Client: What is the starting design, and how does it sit?

The target is a DUF424 family protein from Ignisphaera aggregans: MDKYFLKIHRGEGKVVVAICDEEILGKVFRDGPIVLDISTKFYGGERVSLEKVLEAIKMADIVVASGKRIVEELSKRGLASVEFALRVGDQLHIQIIREVYEY

The binder is a nanobody, numbered sequentially along its chain: QVQLVESGGGLVQAGGSLRLSCGASGTSVRDNDLGWYRQASGKQRELVASILISGSTKYADSVKGRFTISRDNAKNTVYLQMNSLKPEDTAVYYCKATYHFFSLSYEYWGQGTQVTVSS

The predicted pose of the binder on its target:
Amino acid sequence: MDKYFLKIHRGEGKVVVAICDEEILGKVFRDGPIVLDISTKFYGGERVSLEKVLEAIKMADIVVASGKRIVEELSKRGLASVEFALRVGDQLHIQIIREVYEY
Amino acid sequence: QVQLVESGGGLVQAGGSLRLSCGASGTSVRDNDLGWYRQASGKQRELVASILISGSTKYADSVKGRFTISRDNAKNTVYLQMNSLKPEDTAVYYCKATYHFFSLSYEYWGQGTQVTVSS
């Protein structure tokens, strides 16, 4: 319940960190024309604690996070805002792009 | 806002040909997976042909060798060339575009164009 899947993607000089709530890996959520696919190819990395998620985010150029729990945890810490998260069905999705504003 | 507008449908005799066009606005066909679907009266909508961003194509068994999907990125249009038409090809034909952005995808549909093949 307090675990997440974390996968780090490297390419074109960018680091993309994909994070999802543990319980939604492999699921698909739909809301009208919008489909959120929690694919194992993109999210299916290491099963980790929140502490490791927060460490990985520090190194990311782009963070892609899916799930109610992770989006709320990032919001509590001022790293994201639930207000700006995309709602797809009963899940939340957010992307954080830091390449311009972090450096 | 994305719009897809199909054209080129109509009435044609068996053995004839039609070319369907789907013009896109608000998105580029280059950036979408594209497909043609059809729905005959009283039946479920079925995939006829698709062309992925990569250029890879797929066809329903019932249309292989007779139908060809293609795209023109400059005209922002996807086509379905339909040859050797049969009465069982009679249906409303729909264009679909799917835009992918990481784990999100956005699905867009046209309003459809009627194809009627008389014997």

Consultant: Its CDR3 runs alongside a target strand, with backbone hydrogen bonds to the target's Pro33, Val35 and Asp37. Binder residues Phe102 and Leu104 rest against largely hydrophobic surface. All structures and binding effects discussed here are computed, not measured.

Client: The first trial puts tyrosine in place of Leu104, which contacts the target's Leu36, Leu86 and His93. What happens?

Consultant: Predicted affinity falls sharply, and no reliable binding arrangement emerges. The rigid ring may be too bulky for this site.

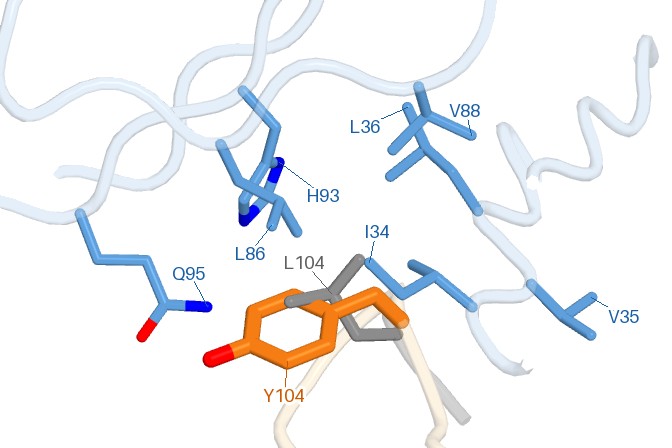
Tyrosine in place of Leu104 near the target's Leu36, Leu86 and His93, with the old side chain gray, the new one orange and target residues blue. Only one of the repeated predictions is pictured each time, with dashes for its possible hydrogen bonds; some don't hold up in repeat predictions, and the text doesn't count them.

Client: What about serine in place of Tyr106, which lies against the target's Ile34?

Consultant: That is inferior by the score. Serine only grazes the target's Pro33 and Ile34, probably leaving nonpolar surface uncovered.

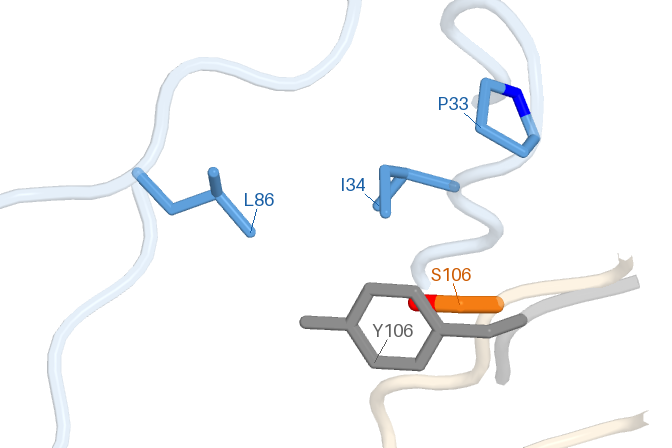
Serine in place of Tyr106, with the target's Pro33 and Ile34.

Client: And aspartate in place of Glu107? The glutamate forms a salt bridge with the target's Arg30, rests on Val35 and bonds to Pro33's backbone.

Consultant: The calculation strongly disfavors it and cannot place the binder reliably. The charge is unchanged, so the shorter reach toward Arg30 is a plausible cause.

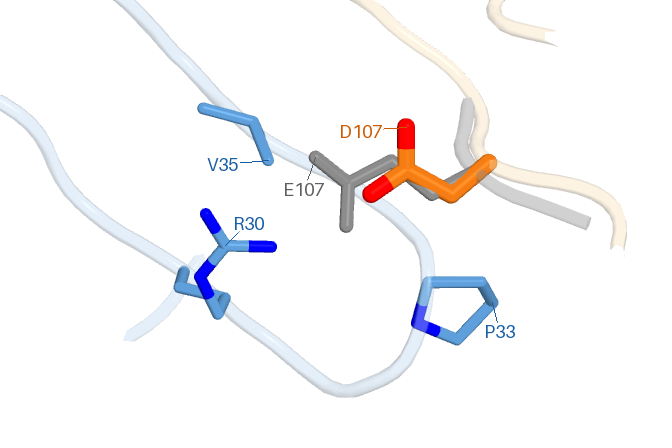
Aspartate in place of Glu107, with the target's Arg30, Pro33 and Val35.

Client: Next come aspartate in place of Phe101, leucine in place of Phe102, lysine in place of Ser103 and asparagine in place of Ser105. Both phenylalanines touch the target's Gln95, and Phe102 also meets Phe42, Ile62 and Val64. Ser103 hydrogen-bonds to Tyr43 and Asp37, and Ser105 to Val35.

Consultant: This is expected to be a much weaker binder. Its position is uncertain, and no single edit can be blamed.

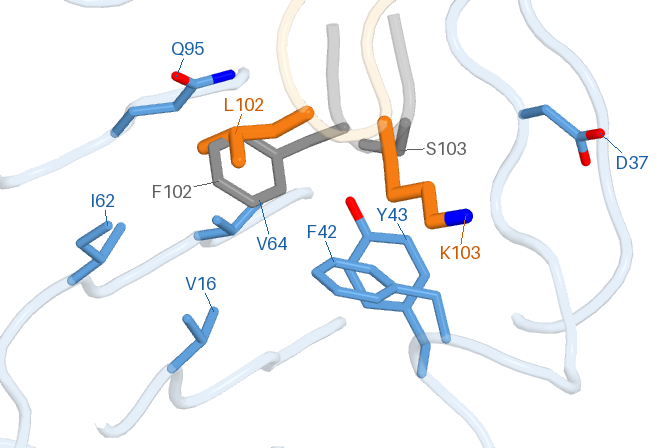
Lysine in place of Ser103 and leucine in place of Phe102, with the target's Asp37, Phe42, Tyr43 and Val64.

Client: How does leucine in place of Ser105 fare alone? That serine pairs with the target's Val35 through its backbone.

Consultant: The modelled interaction gets much weaker, with no dependable complex. A backbone bond needs no particular side chain, so the contacts don't explain this.

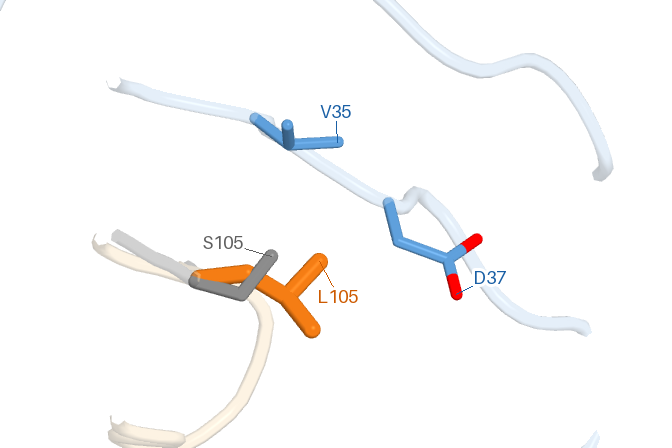
Leucine in place of Ser105, with the target's Val35 and Asp37.

Client: And leucine in place of Ser103, which bonds to the backbone of the target's Asp37, and both touches and hydrogen-bonds to Tyr43?

Consultant: It is far inferior by the score, and the binder finds no convincing position. Space beside Tyr43 is probably tight.

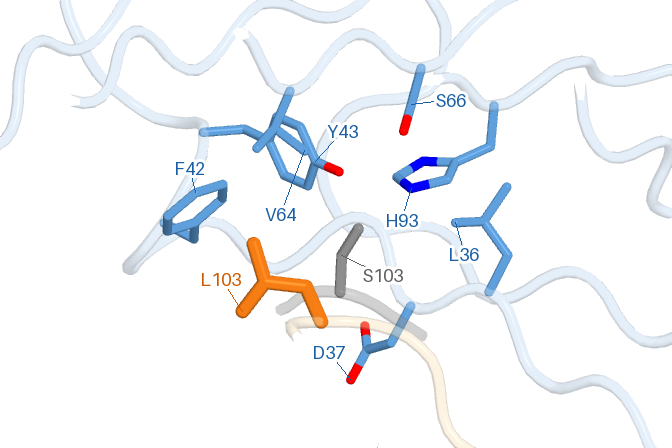
Leucine in place of Ser103, with the target's Asp37, Phe42 and Tyr43.

Client: Now take aspartate in place of Phe101, alanine in place of Ser103, isoleucine in place of Leu104 and leucine in place of Tyr106. The old residues touch, respectively, the target's Gln95; Asp37 and Tyr43; Leu36, Leu86 and His93; and Ile34.

Consultant: Predicted affinity rises, and this becomes the working design. Asp101 hydrogen-bonds to Gln95. Ala103 loses the hydrogen bond to Tyr43 but still touches it and keeps the backbone bond. Ile104 adds Ile34 to leucine's contacts, Leu106 stays against Ile34, and Phe102 now reaches the target's Val16. A closer fit may be responsible, but this trial cannot apportion credit.

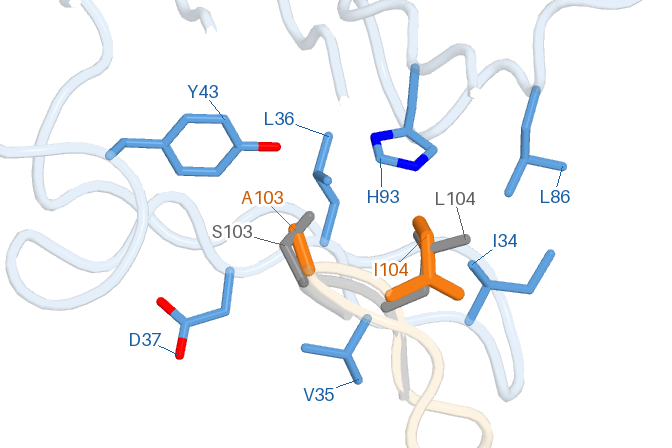
Isoleucine in place of Leu104 and alanine in place of Ser103, with the target's Ile34, Leu36, Tyr43 and Leu86.

Client: From there, what about arginine in place of Asp101, leucine in place of Phe102, valine in place of Ile104 and arginine in place of Tyr108? The first three hold the contacts just described, while Tyr108 brushes the target's Pro33.

Consultant: The set is heavily disfavored by the calculation, leaving no trustworthy structure. Smaller hydrophobic side chains or added positive charge could be at fault.

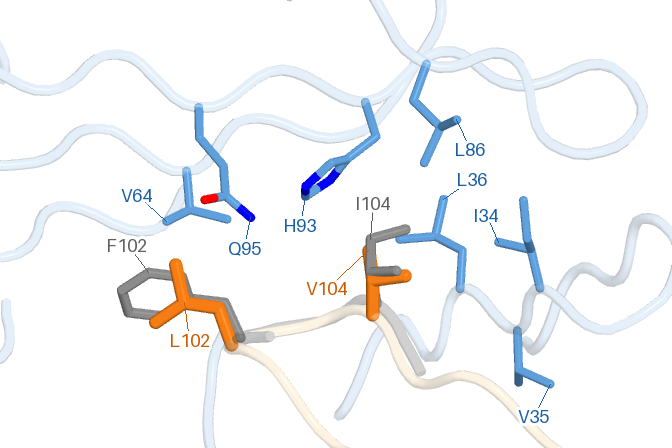
Valine in place of Ile104 and leucine in place of Phe102, with the target's Leu36, Val64 and Leu86.

Client: And asparagine in place of Ser105, the backbone partner of the target's Val35?

Consultant: Predicted affinity is about level, so the working design keeps serine. The backbone bond persists. Considering the earlier leucine result, this position may prefer polar side chains.

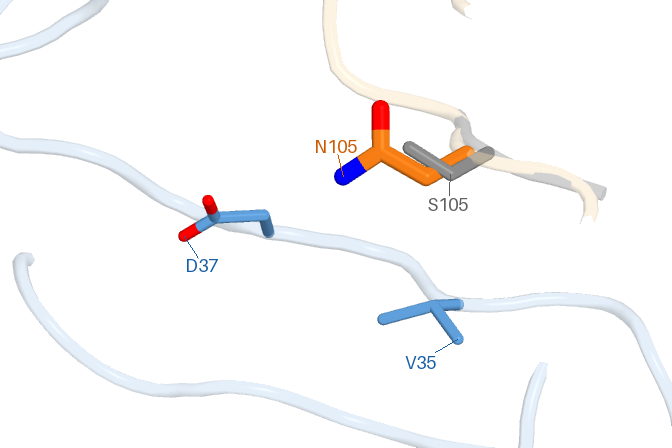
Asparagine in place of Ser105, with the target's Val35 and Asp37.

Client: What of valine in place of Phe102, which sits among the target's Val16, Phe42, Ile62, Val64 and Gln95?

Consultant: The modelled interaction weakens. Valine retains only Phe42 and Val64, and Asp101 loses its bond to Gln95, though Tyr108 settles against Pro33. Valine seems too small to span the patch.

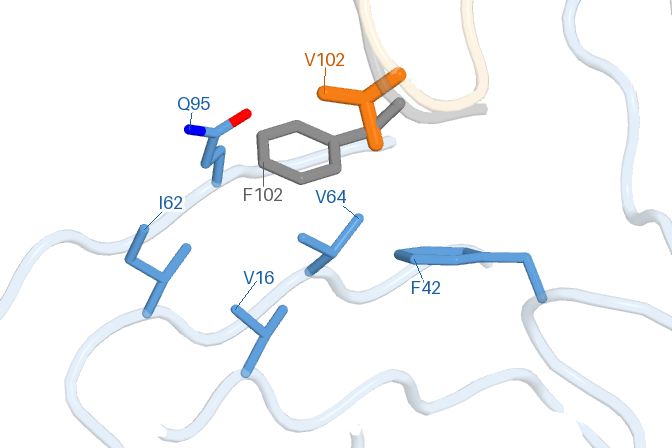
Valine in place of Phe102, with the target's Val16, Phe42, Ile62 and Val64.

Client: And asparagine in place of Phe102, amid those same neighbours?

Consultant: Predicted affinity drops steeply, and the binder's placement becomes unreliable. A polar amide presumably gives up water here without gaining much in return.

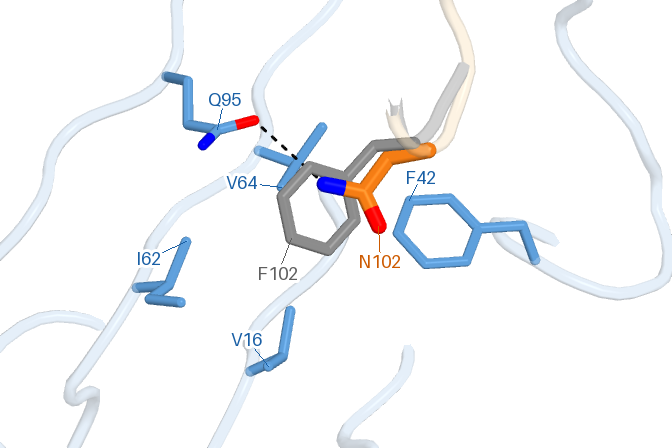
Asparagine in place of Phe102, with the target's Val16, Phe42, Ile62 and Val64.

Client: What does tyrosine in place of Leu106, against the target's Ile34, do?

Consultant: It is superior by the score and joins the working design, restoring the original residue. The contact is still with Ile34, which a broad ring may cover better than leucine or serine does.

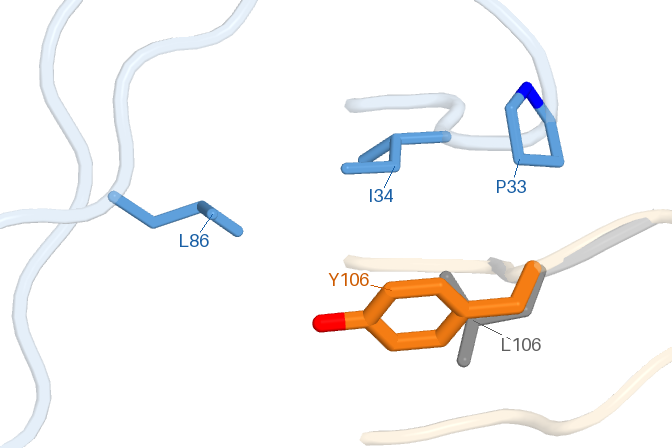
Tyrosine in place of Leu106, with the target's Pro33, Ile34 and Leu86.

Client: Next are valine in place of Phe102, lysine in place of Ile104, threonine in place of Ser105 and phenylalanine in place of Tyr108. Phe102 and Ile104 occupy their hydrophobic patches, Ser105 pairs with the target's Val35, and Tyr108 has no consistent contact.

Consultant: A far weaker binder is expected, with no well-defined complex. Valine was already unfavorable alone, and lysine would bring charge among nonpolar residues, but their shares are unknown.

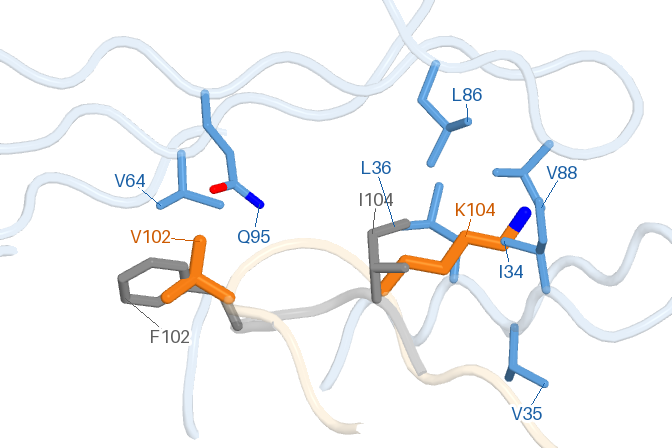
Valine in place of Phe102 and lysine in place of Ile104, overlaid on the earlier design's pose, with the target's Leu36, Val64 and Leu86.

Client: How about tyrosine in place of Asp101, which hydrogen-bonds to the target's Gln95?

Consultant: The calculation disfavors it by a wide margin. The ring leans on Gln95 without that bond, and Phe102 loses the target's Val16. Aspartate may both suit the amide and help seat Phe102.

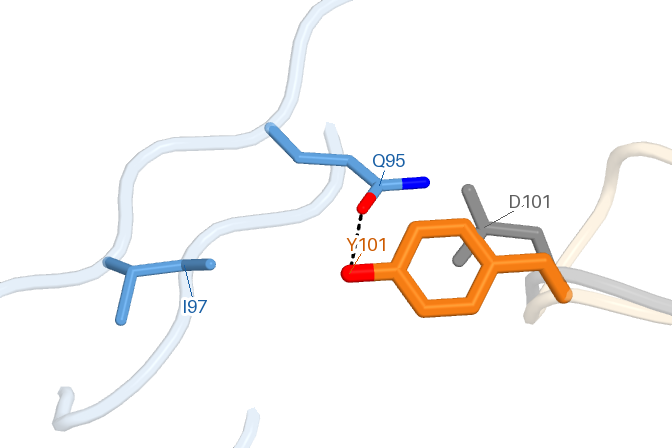
Tyrosine in place of Asp101, with the target's Gln95 and Ile97.

Client: And threonine in place of Glu107, which engages the target's Arg30, Pro33 and Val35?

Consultant: Predicted affinity falls. The backbone bond to Pro33 survives, but the salt bridge and Val35 contact go, as does Ile104's contact with Ile34. Glutamate's length and charge both seem useful, though the contacts don't explain why aspartate fared so much worse.

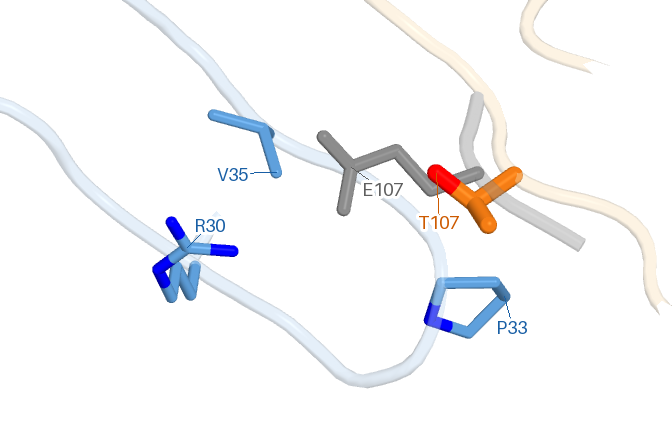
Threonine in place of Glu107, with the target's Arg30, Pro33 and Val35.

Client: What about methionine in place of Ile104, which touches the target's Ile34, Leu36, Leu86 and His93?

Consultant: The modelled interaction gets weaker. Methionine trades Ile34 for the target's Val88 and keeps the rest. Isoleucine's compact, branched shape probably fits better.

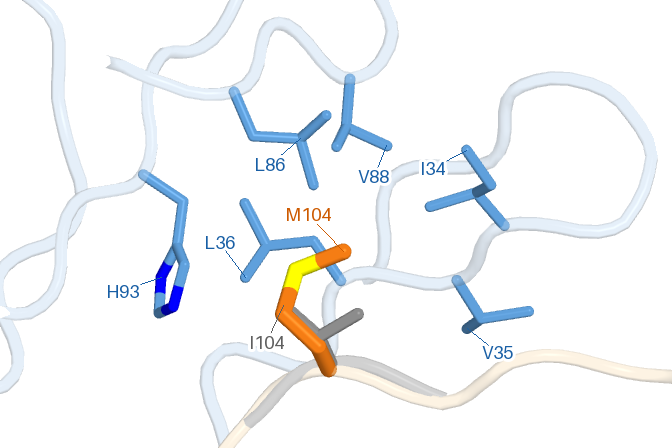
Methionine in place of Ile104, with the target's Ile34, Leu36, Leu86 and Val88.

Client: Which design is best overall?

Consultant: The working design, with aspartate in place of Phe101, alanine in place of Ser103 and isoleucine in place of Leu104: QVQLVESGGGLVQAGGSLRLSCGASGTSVRDNDLGWYRQASGKQRELVASILISGSTKYADSVKGRFTISRDNAKNTVYLQMNSLKPEDTAVYYCKATYHDFAISYEYWGQGTQVTVSS

It is far superior to the start by the score, and its predicted interface is moderately confident.

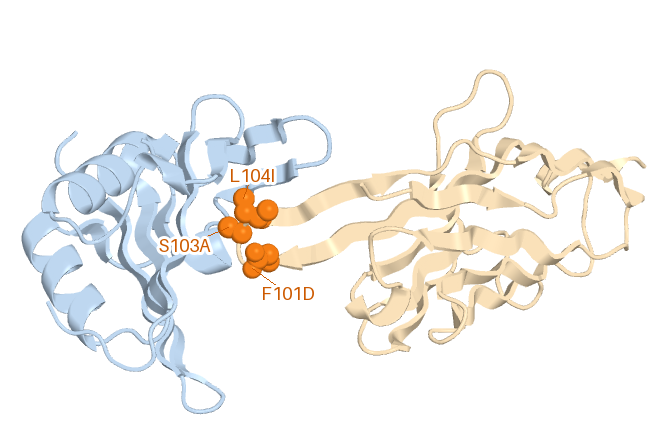
The final complex, with the target pale blue, the binder pale orange and side chains that differ from the start as orange spheres.

Client: So what does this target want from a binder?

Consultant: The predictions favor a CDR3 paired with the target's backbone through binder positions 103, 105 and 107. Phenylalanine at 102 covers the patch around the target's Phe42 and Val64, isoleucine at 104 fits against Leu36 and Leu86, and tyrosine at 106 covers Ile34. At either end, aspartate at 101 bonds to Gln95 and glutamate at 107 reaches Arg30. Position 103 suits a small residue, and 105 accepts serine or asparagine.

The calculations argue against smaller or polar residues at 102, tyrosine at 101 or 104, methionine at 104, leucine at 103 or 105, and shorter side chains at 106 or 107.